User: The target is a DUF1934 domain-containing protein from Periweissella.

Target sequence: MADLTSGIPVEFKVNTWLLQAGQEETFEFSEMGQAFKMGSTLYLRYHETADGQSIPVTMKIQEDGDVQLRRHSENDLRLVFSPNTIKTTKYRTPMGLMDITTLTQRLDVEFFQKPFAGKVAIDYQLLTGEEVVGQHKIRLQFTA

Starting minibinder: SREYERMKRDMLKFAERELKKFAKKFPKYKKEAEEVYKYLKKLVEKAGDDDEDIDEIFYYASKVPELKNPEQLLELLEEVKKEVQ

The predicted pose of the binder on its target:
């Protein structure tokens, strides 16, 4: 097995789906990135290009199956996913720290060997306060 | 906890390894690479046993293998110094 504590290059294929106010949007990209194992947690690091800017993204997969997604932009958006669970985090805005809440509807993580690879499927609702503002799906694949 | 200590240890070992690779490519900047490691170590020592602190350490450590030139190393050094202070 490759030494994940030294980081290994992986190819990411990411598909996202968003339904908000009756409008459906999809995004997809493919990027080279890295996979690291730190302790029992797998960290996936890639870059997302949006409007000419490269945004570092970290997906953290814990041993217990919980997943966090963090986009390292000015807002420092962090989303926590745990099966059938509501999670709230703070994010930065010009008006201060605000709450952002996710309700995880599906969280599937699969790992494969030869080569090392994985698939992550996340379905969730995004809420501000108690109001649902969107439906989201993430489908991420990586291959070493 | 033991898990957070393992994560901190693994991140520092990873960063040291990658900074040594950088210093082999750019020997004139060996001191600055050692400074980045020094401040990453201080960041680890400052960190509590919580996800936010650990993820911050990972954010900076994971930038090391992405460094393409000494200018980016110097930028990283300044970023980590600010975070520690």

Advisor: Every structure and outcome here is computed by modelling the complex, and none is measured.

User: What does swapping the binder's aspartate 10 to asparagine and phenylalanine 58 to leucine do to binding?

Advisor: It greatly weakens predicted binding, leaving no reliable pose. In the starting design, Asp10 on helix 1 hydrogen-bonds to the target's Gly39 backbone, while Phe58 on helix 3 rests against target strand residues Phe36, Tyr43 and Thr58. Leucine may underfill that aromatic patch, but either swap could be responsible.

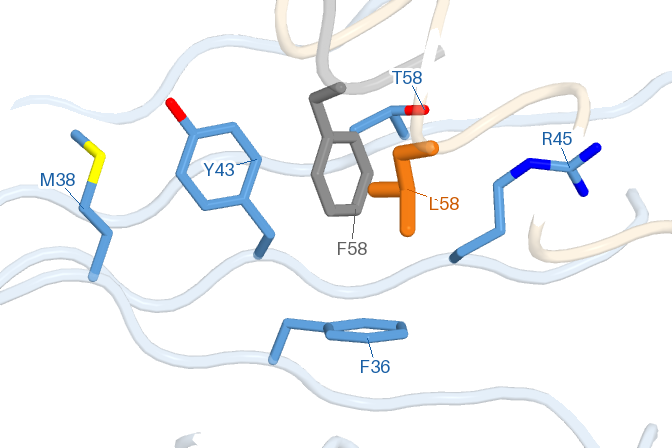
Phenylalanine 58 to leucine near target Phe36, Tyr43 and Thr58, with the old side chain gray, the new one orange and target residues blue. In every panel, a dashed line is a polar contact in that particular model; a bond that most other predictions lack is treated as absent in the text.

User: Does a variant with arginine 17 to threonine and aspartate 51 to serine outperform the incumbent, still the starting design?

Advisor: No, they are predicted to perform alike, so the incumbent stays. Position 17 loses contact with the target's Ser6, and position 51 gives up a salt bridge to target Lys60 and a hydrogen bond to target Gln68. Those contacts seem dispensable, perhaps because the binder's Asp55 also pairs with Lys60.

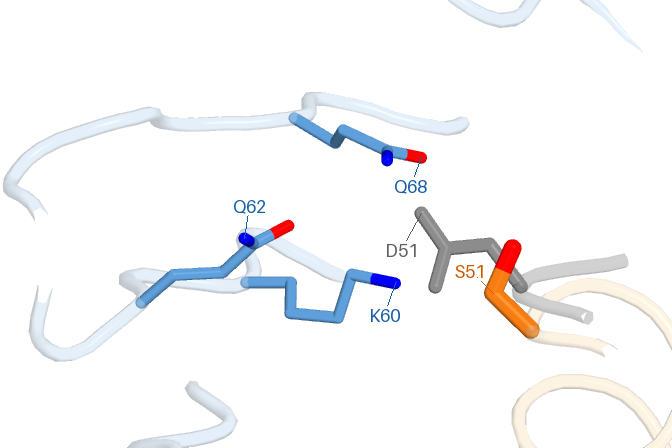
Aspartate 51 to serine near target Lys60 and Gln68.

User: What happens when the binder carries arginine 17 to lysine and serine 62 to arginine?

Advisor: Predicted binding deteriorates sharply, with no trustworthy pose. The binder's Ser62 hydrogen-bonds to the target's Arg45, so arginine would put bulk and positive charge beside another positive charge. Since position 17 tolerates threonine in the previous pair, Arg62 is the likelier cause.

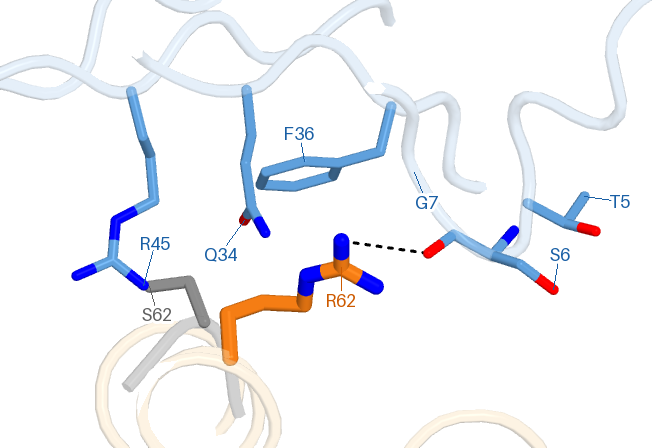
Serine 62 to arginine near target Gln34, Phe36 and Arg45.

User: Give a verdict on glutamate 3 to lysine with glutamate 66 to leucine: tighter, looser or the same?

Advisor: Much looser by prediction, and the binder finds no dependable placement. Its Glu3 hydrogen-bonds to the side chain and backbone of the target's loop residue Ser40, and its Glu66 forms a salt bridge with target Arg45. Neither replacement can accept those bonds through its side chain.

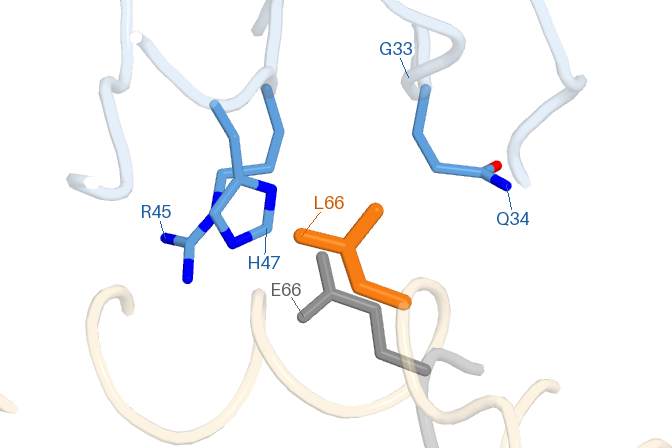
Glutamate 66 to leucine near target Arg45 and His47.

User: Is methionine 11 to alanine with glutamate 66 to asparagine an improvement or a regression?

Advisor: A large predicted regression. The binder's Met11 lies against the target's Met38 and Tyr43, whereas alanine reaches only Met38. Neutral Asn66 loses the salt bridge to target Arg45, and the binder's Phe14 also leaves Met38. Both lost packing and lost charge pairing plausibly contribute.

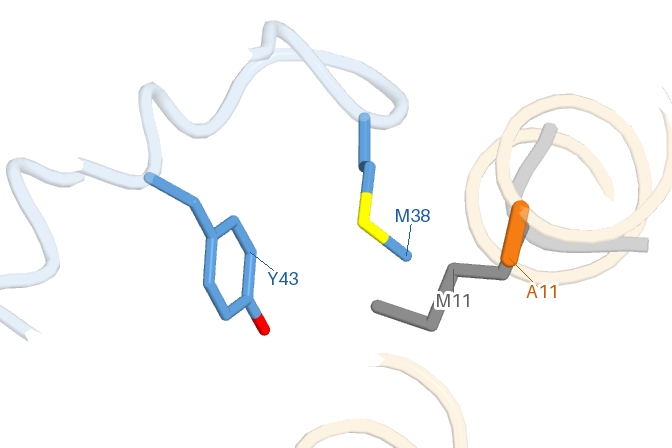
Methionine 11 to alanine near target Met38 and Tyr43.

User: What verdict would you give methionine 7 to leucine with aspartate 10 to lysine?

Advisor: Strongly unfavourable in the prediction, with no credible pose. The binder's Met7 lies across the target's Met38, Thr41 and Tyr43, where branched leucine may fit poorly. Lysine also cannot accept a backbone hydrogen bond from target Gly39 as Asp10 can.

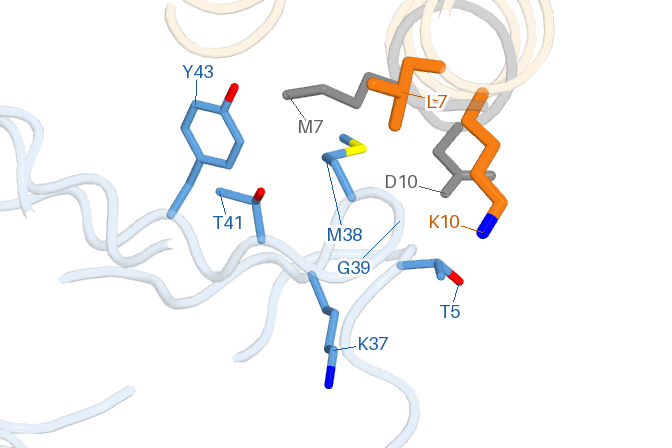
Methionine 7 to leucine and aspartate 10 to lysine near target Met38, Gly39, Thr41 and Tyr43.

User: What does aspartate 10 to glutamate with phenylalanine 58 to lysine do?

Advisor: It severely weakens modelled binding, and the pose is uncertain. Glu10 keeps the charge but may be too long for the bond to target Gly39. Lys58 would bring a charge onto the target's aromatic patch, near Arg45, which looks the more disruptive change.

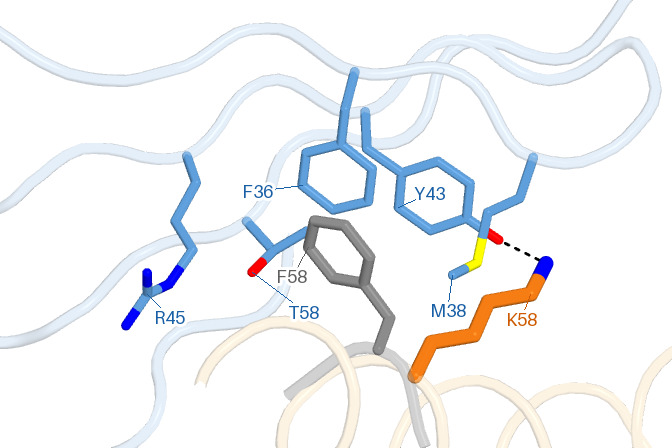
Phenylalanine 58 to lysine near target Phe36, Tyr43 and Arg45.

User: Does phenylalanine 14 to leucine with phenylalanine 58 to leucine outperform the incumbent?

Advisor: No, it is predicted to underperform badly, without a settled pose. The binder's Phe14 touches the target's Ser6, Phe36 and Met38, so two rings leave the same patch. All three pairs replacing Phe58 fare poorly, suggesting that ring matters, though none isolates it.

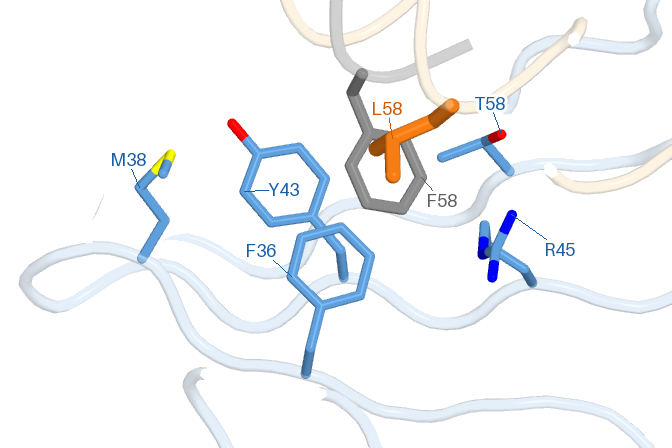
Phenylalanine 58 to leucine near target Phe36, Met38 and Tyr43.

User: What happens with methionine 7 to glutamine and lysine 42 to glutamate?

Advisor: Predicted binding improves, and this becomes the incumbent. Gln7 keeps methionine's packing against the target's Met38 and Tyr43 and adds hydrogen bonds to the Thr41 and Tyr43 hydroxyls, while the binder's Asp55 loses its bond to Tyr43. The binder's Glu3 also bonds to target Thr41, and its Glu52 pairs with target Arg70. Position 42, on helix 2, has no lasting target contact either way, so Gln7 is the likelier contributor.

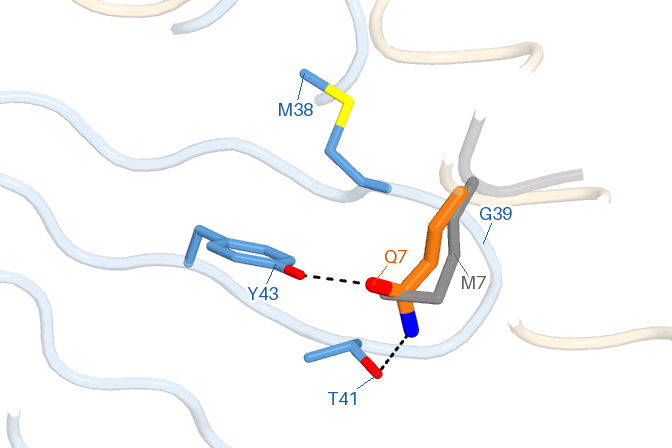
Methionine 7 to glutamine near target Met38, Thr41 and Tyr43.

User: Tighter, looser or the same for glutamate 3 to glutamine with phenylalanine 14 to histidine?

Advisor: Far looser, as modelled. Gln3 only grazes the target's Gly39, losing glutamate's hydrogen bonds to Ser40 and Thr41, and the binder's Gln7 loses Thr41 too. His14 bonds to the target's Ser6 backbone but abandons Phe36 and Met38, apparently a poor exchange for nonpolar packing.

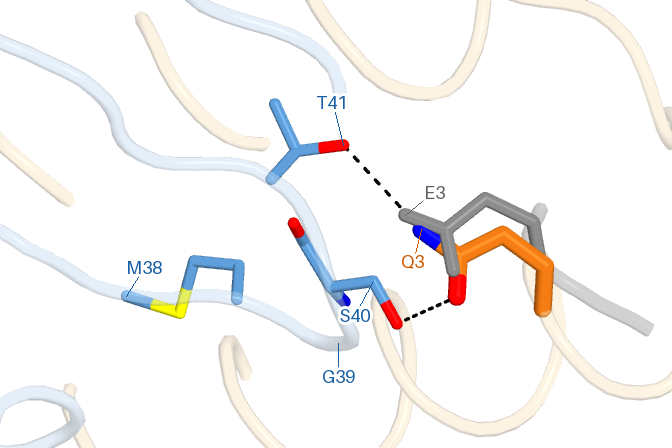
Glutamate 3 to glutamine near target Gly39, Ser40 and Thr41.

User: Is glutamine 7 to leucine with serine 62 to tyrosine an improvement or a regression?

Advisor: The prediction is a steep regression. Leu7 touches only the target's Met38 and cannot bond to Thr41 or Tyr43. Tyr62 trades the hydrogen bond to target Arg45 for packing against Phe36 and Met38, while the binder's Glu3 loses its backbone bonds to target Ser40 and Thr41. The added bulk may displace helix 1.

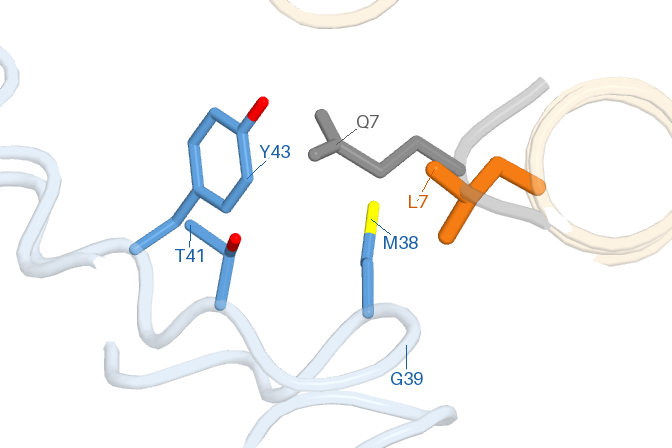
Glutamine 7 to leucine near target Met38, Thr41 and Tyr43.

User: What is your verdict on glutamine 7 to glutamate with phenylalanine 14 to valine?

Advisor: Favourable: predicted binding goes up, and both swaps join the incumbent. Glu7 keeps glutamine's bonds to the target's Thr41 and Tyr43, and a carboxylate suits those hydroxyl donors. Val14 touches target Thr5, Ser6 and Met38, while the binder's Phe58 gains target Met38 and its Pro65 meets target Phe36. A smaller residue at 14 may let helix 3 settle closer, but the credit cannot be divided.

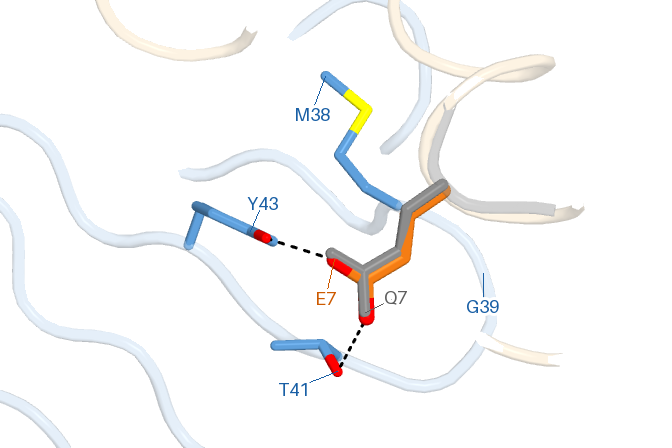
Glutamine 7 to glutamate near target Met38, Thr41 and Tyr43.

User: What does aspartate 51 to leucine with proline 65 to methionine do?

Advisor: It weakens predicted binding greatly, and no convincing pose emerges. Leu51 cannot bond to the target's Lys60 or Gln68, and Met65 replaces a compact ring lying against target Phe36. Serine is tolerated at 51 in an earlier pair, so a greasy residue among polar neighbours, or losing proline's shape, may matter more than the salt bridge.

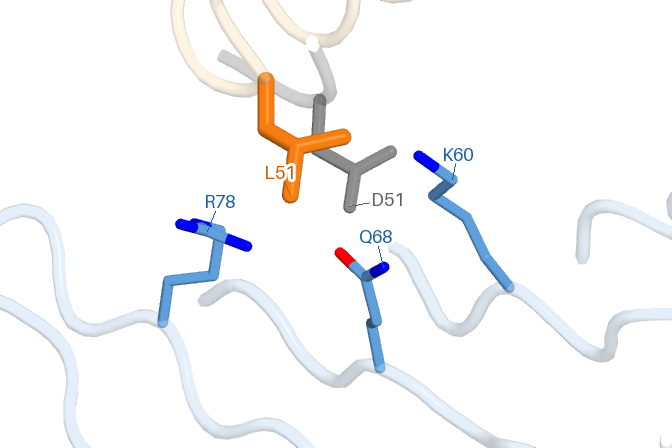
Aspartate 51 to leucine near target Lys60, Gln68 and Arg78.

User: Does methionine 11 to tyrosine with arginine 17 to asparagine outperform the incumbent?

Advisor: No, it falls far short in the prediction, with an unreliable pose. A rigid tyrosine may crowd the space flexible Met11 fills against the target's Met38 and Tyr43. Losing Arg17's touch on target Ser6 seems less serious, given the earlier threonine variant.

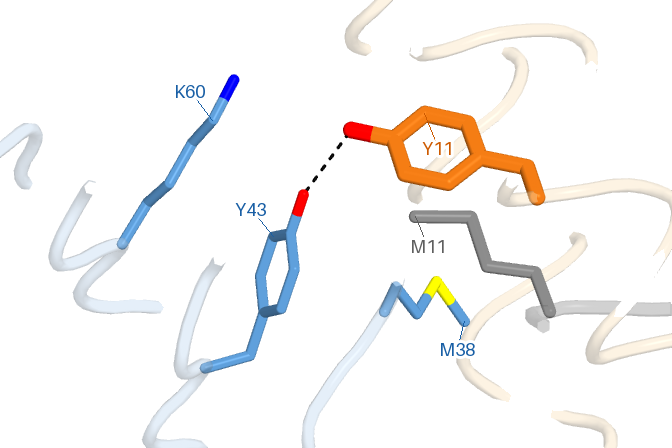
Methionine 11 to tyrosine near target Met38, Tyr43 and Lys60.

User: What happens with glutamate 7 to arginine and tyrosine 59 to phenylalanine?

Advisor: Predicted binding deteriorates. Arg7 still bonds to the target's Tyr43 but loses Thr41 and brings positive charge near Lys60, and the binder's Met11 slips off Tyr43. Phe59 keeps tyrosine's contact with target His72 and adds Pro56, so the charge reversal is the stronger suspect.

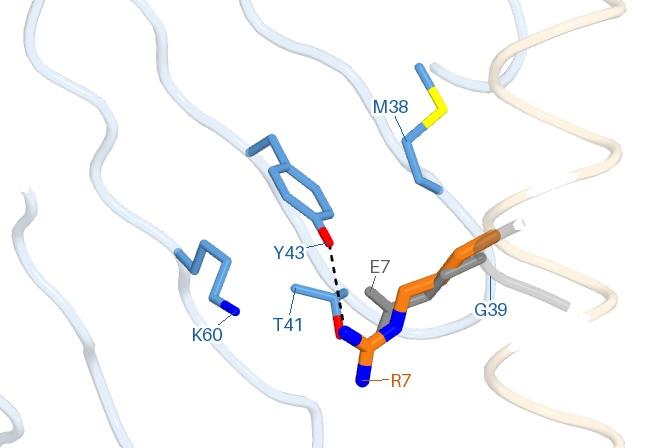
Glutamate 7 to arginine near target Thr41, Tyr43 and Lys60.

User: Tighter, looser or the same for serine 62 to glycine with lysine 63 to alanine?

Advisor: Tighter by prediction, making this the incumbent. Gly62 gives up serine's packing on the target's Phe36 and its bond to Arg45, and position 63 only brushes Arg45 before and after. However, the binder's Tyr59 backbone now bonds to Arg45, and its Glu66 lies against Arg45 and bonds to target His47. Removing bulk and a positive charge may let that arginine nestle against helix 3.

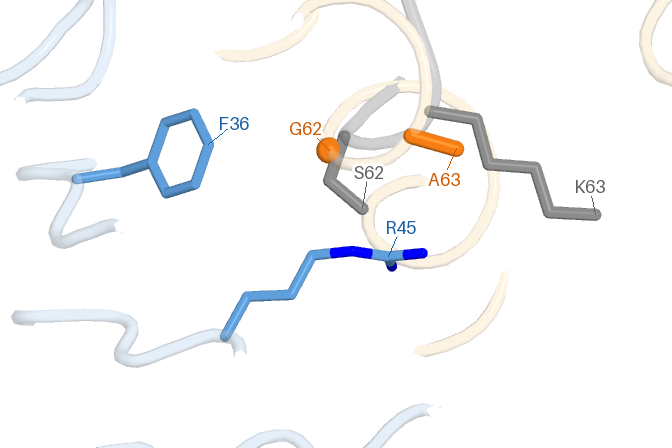
Serine 62 to glycine and lysine 63 to alanine near target Phe36 and Arg45.

User: Which design is best overall, and what does this target want?

Advisor: The best design is: SREYEREKRDMLKVAERELKKFAKKFPKYKKEAEEVYKYLKELVEKAGDDDEDIDEIFYYAGAVPELKNPEQLLELLEEVKKEVQ

It carries Glu7, Val14, Glu42, Gly62 and Ala63, and is predicted to bind far better than the start, with a confidently modelled interface.

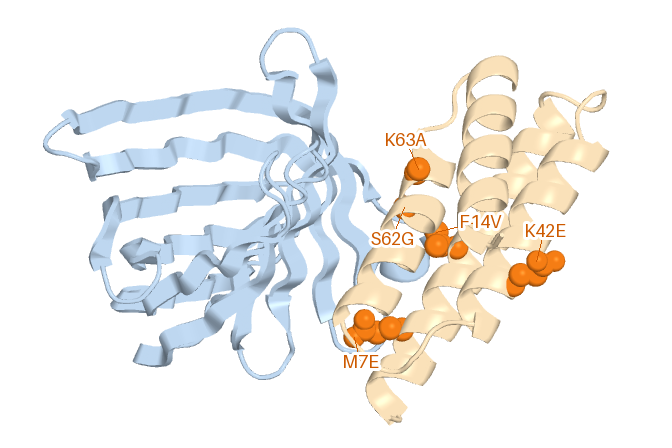
The final complex, with the target pale blue, the binder pale orange and side chains that differ from the start as orange spheres.

Because the swaps come in pairs, preferences at single positions are inferences. The predictions favour a nonpolar centre over the target's Phe36, Met38 and Tyr43, made of the binder's aromatic Phe58, flexible Met11 and compact Val14 and Pro65.

Around it, they favour acidic side chains. The binder's Glu3, Glu7 and Asp10 hydrogen-bond along the target's Gly39 to Tyr43 stretch, its Glu52 and Asp55 meet target Arg70, with Asp55 also reaching Lys60, and its Glu66 holds target Arg45 and His47. Binder positions 62 and 63 do best small, while 17 and 51 tolerate small polar residues.

The predictions argue against bulk at binder position 62, leucine at 7, either alanine or tyrosine at 11, losing the ring at 58 or the acids at 3, 10 and 66, and positive charge facing the target's Arg45 or Lys60.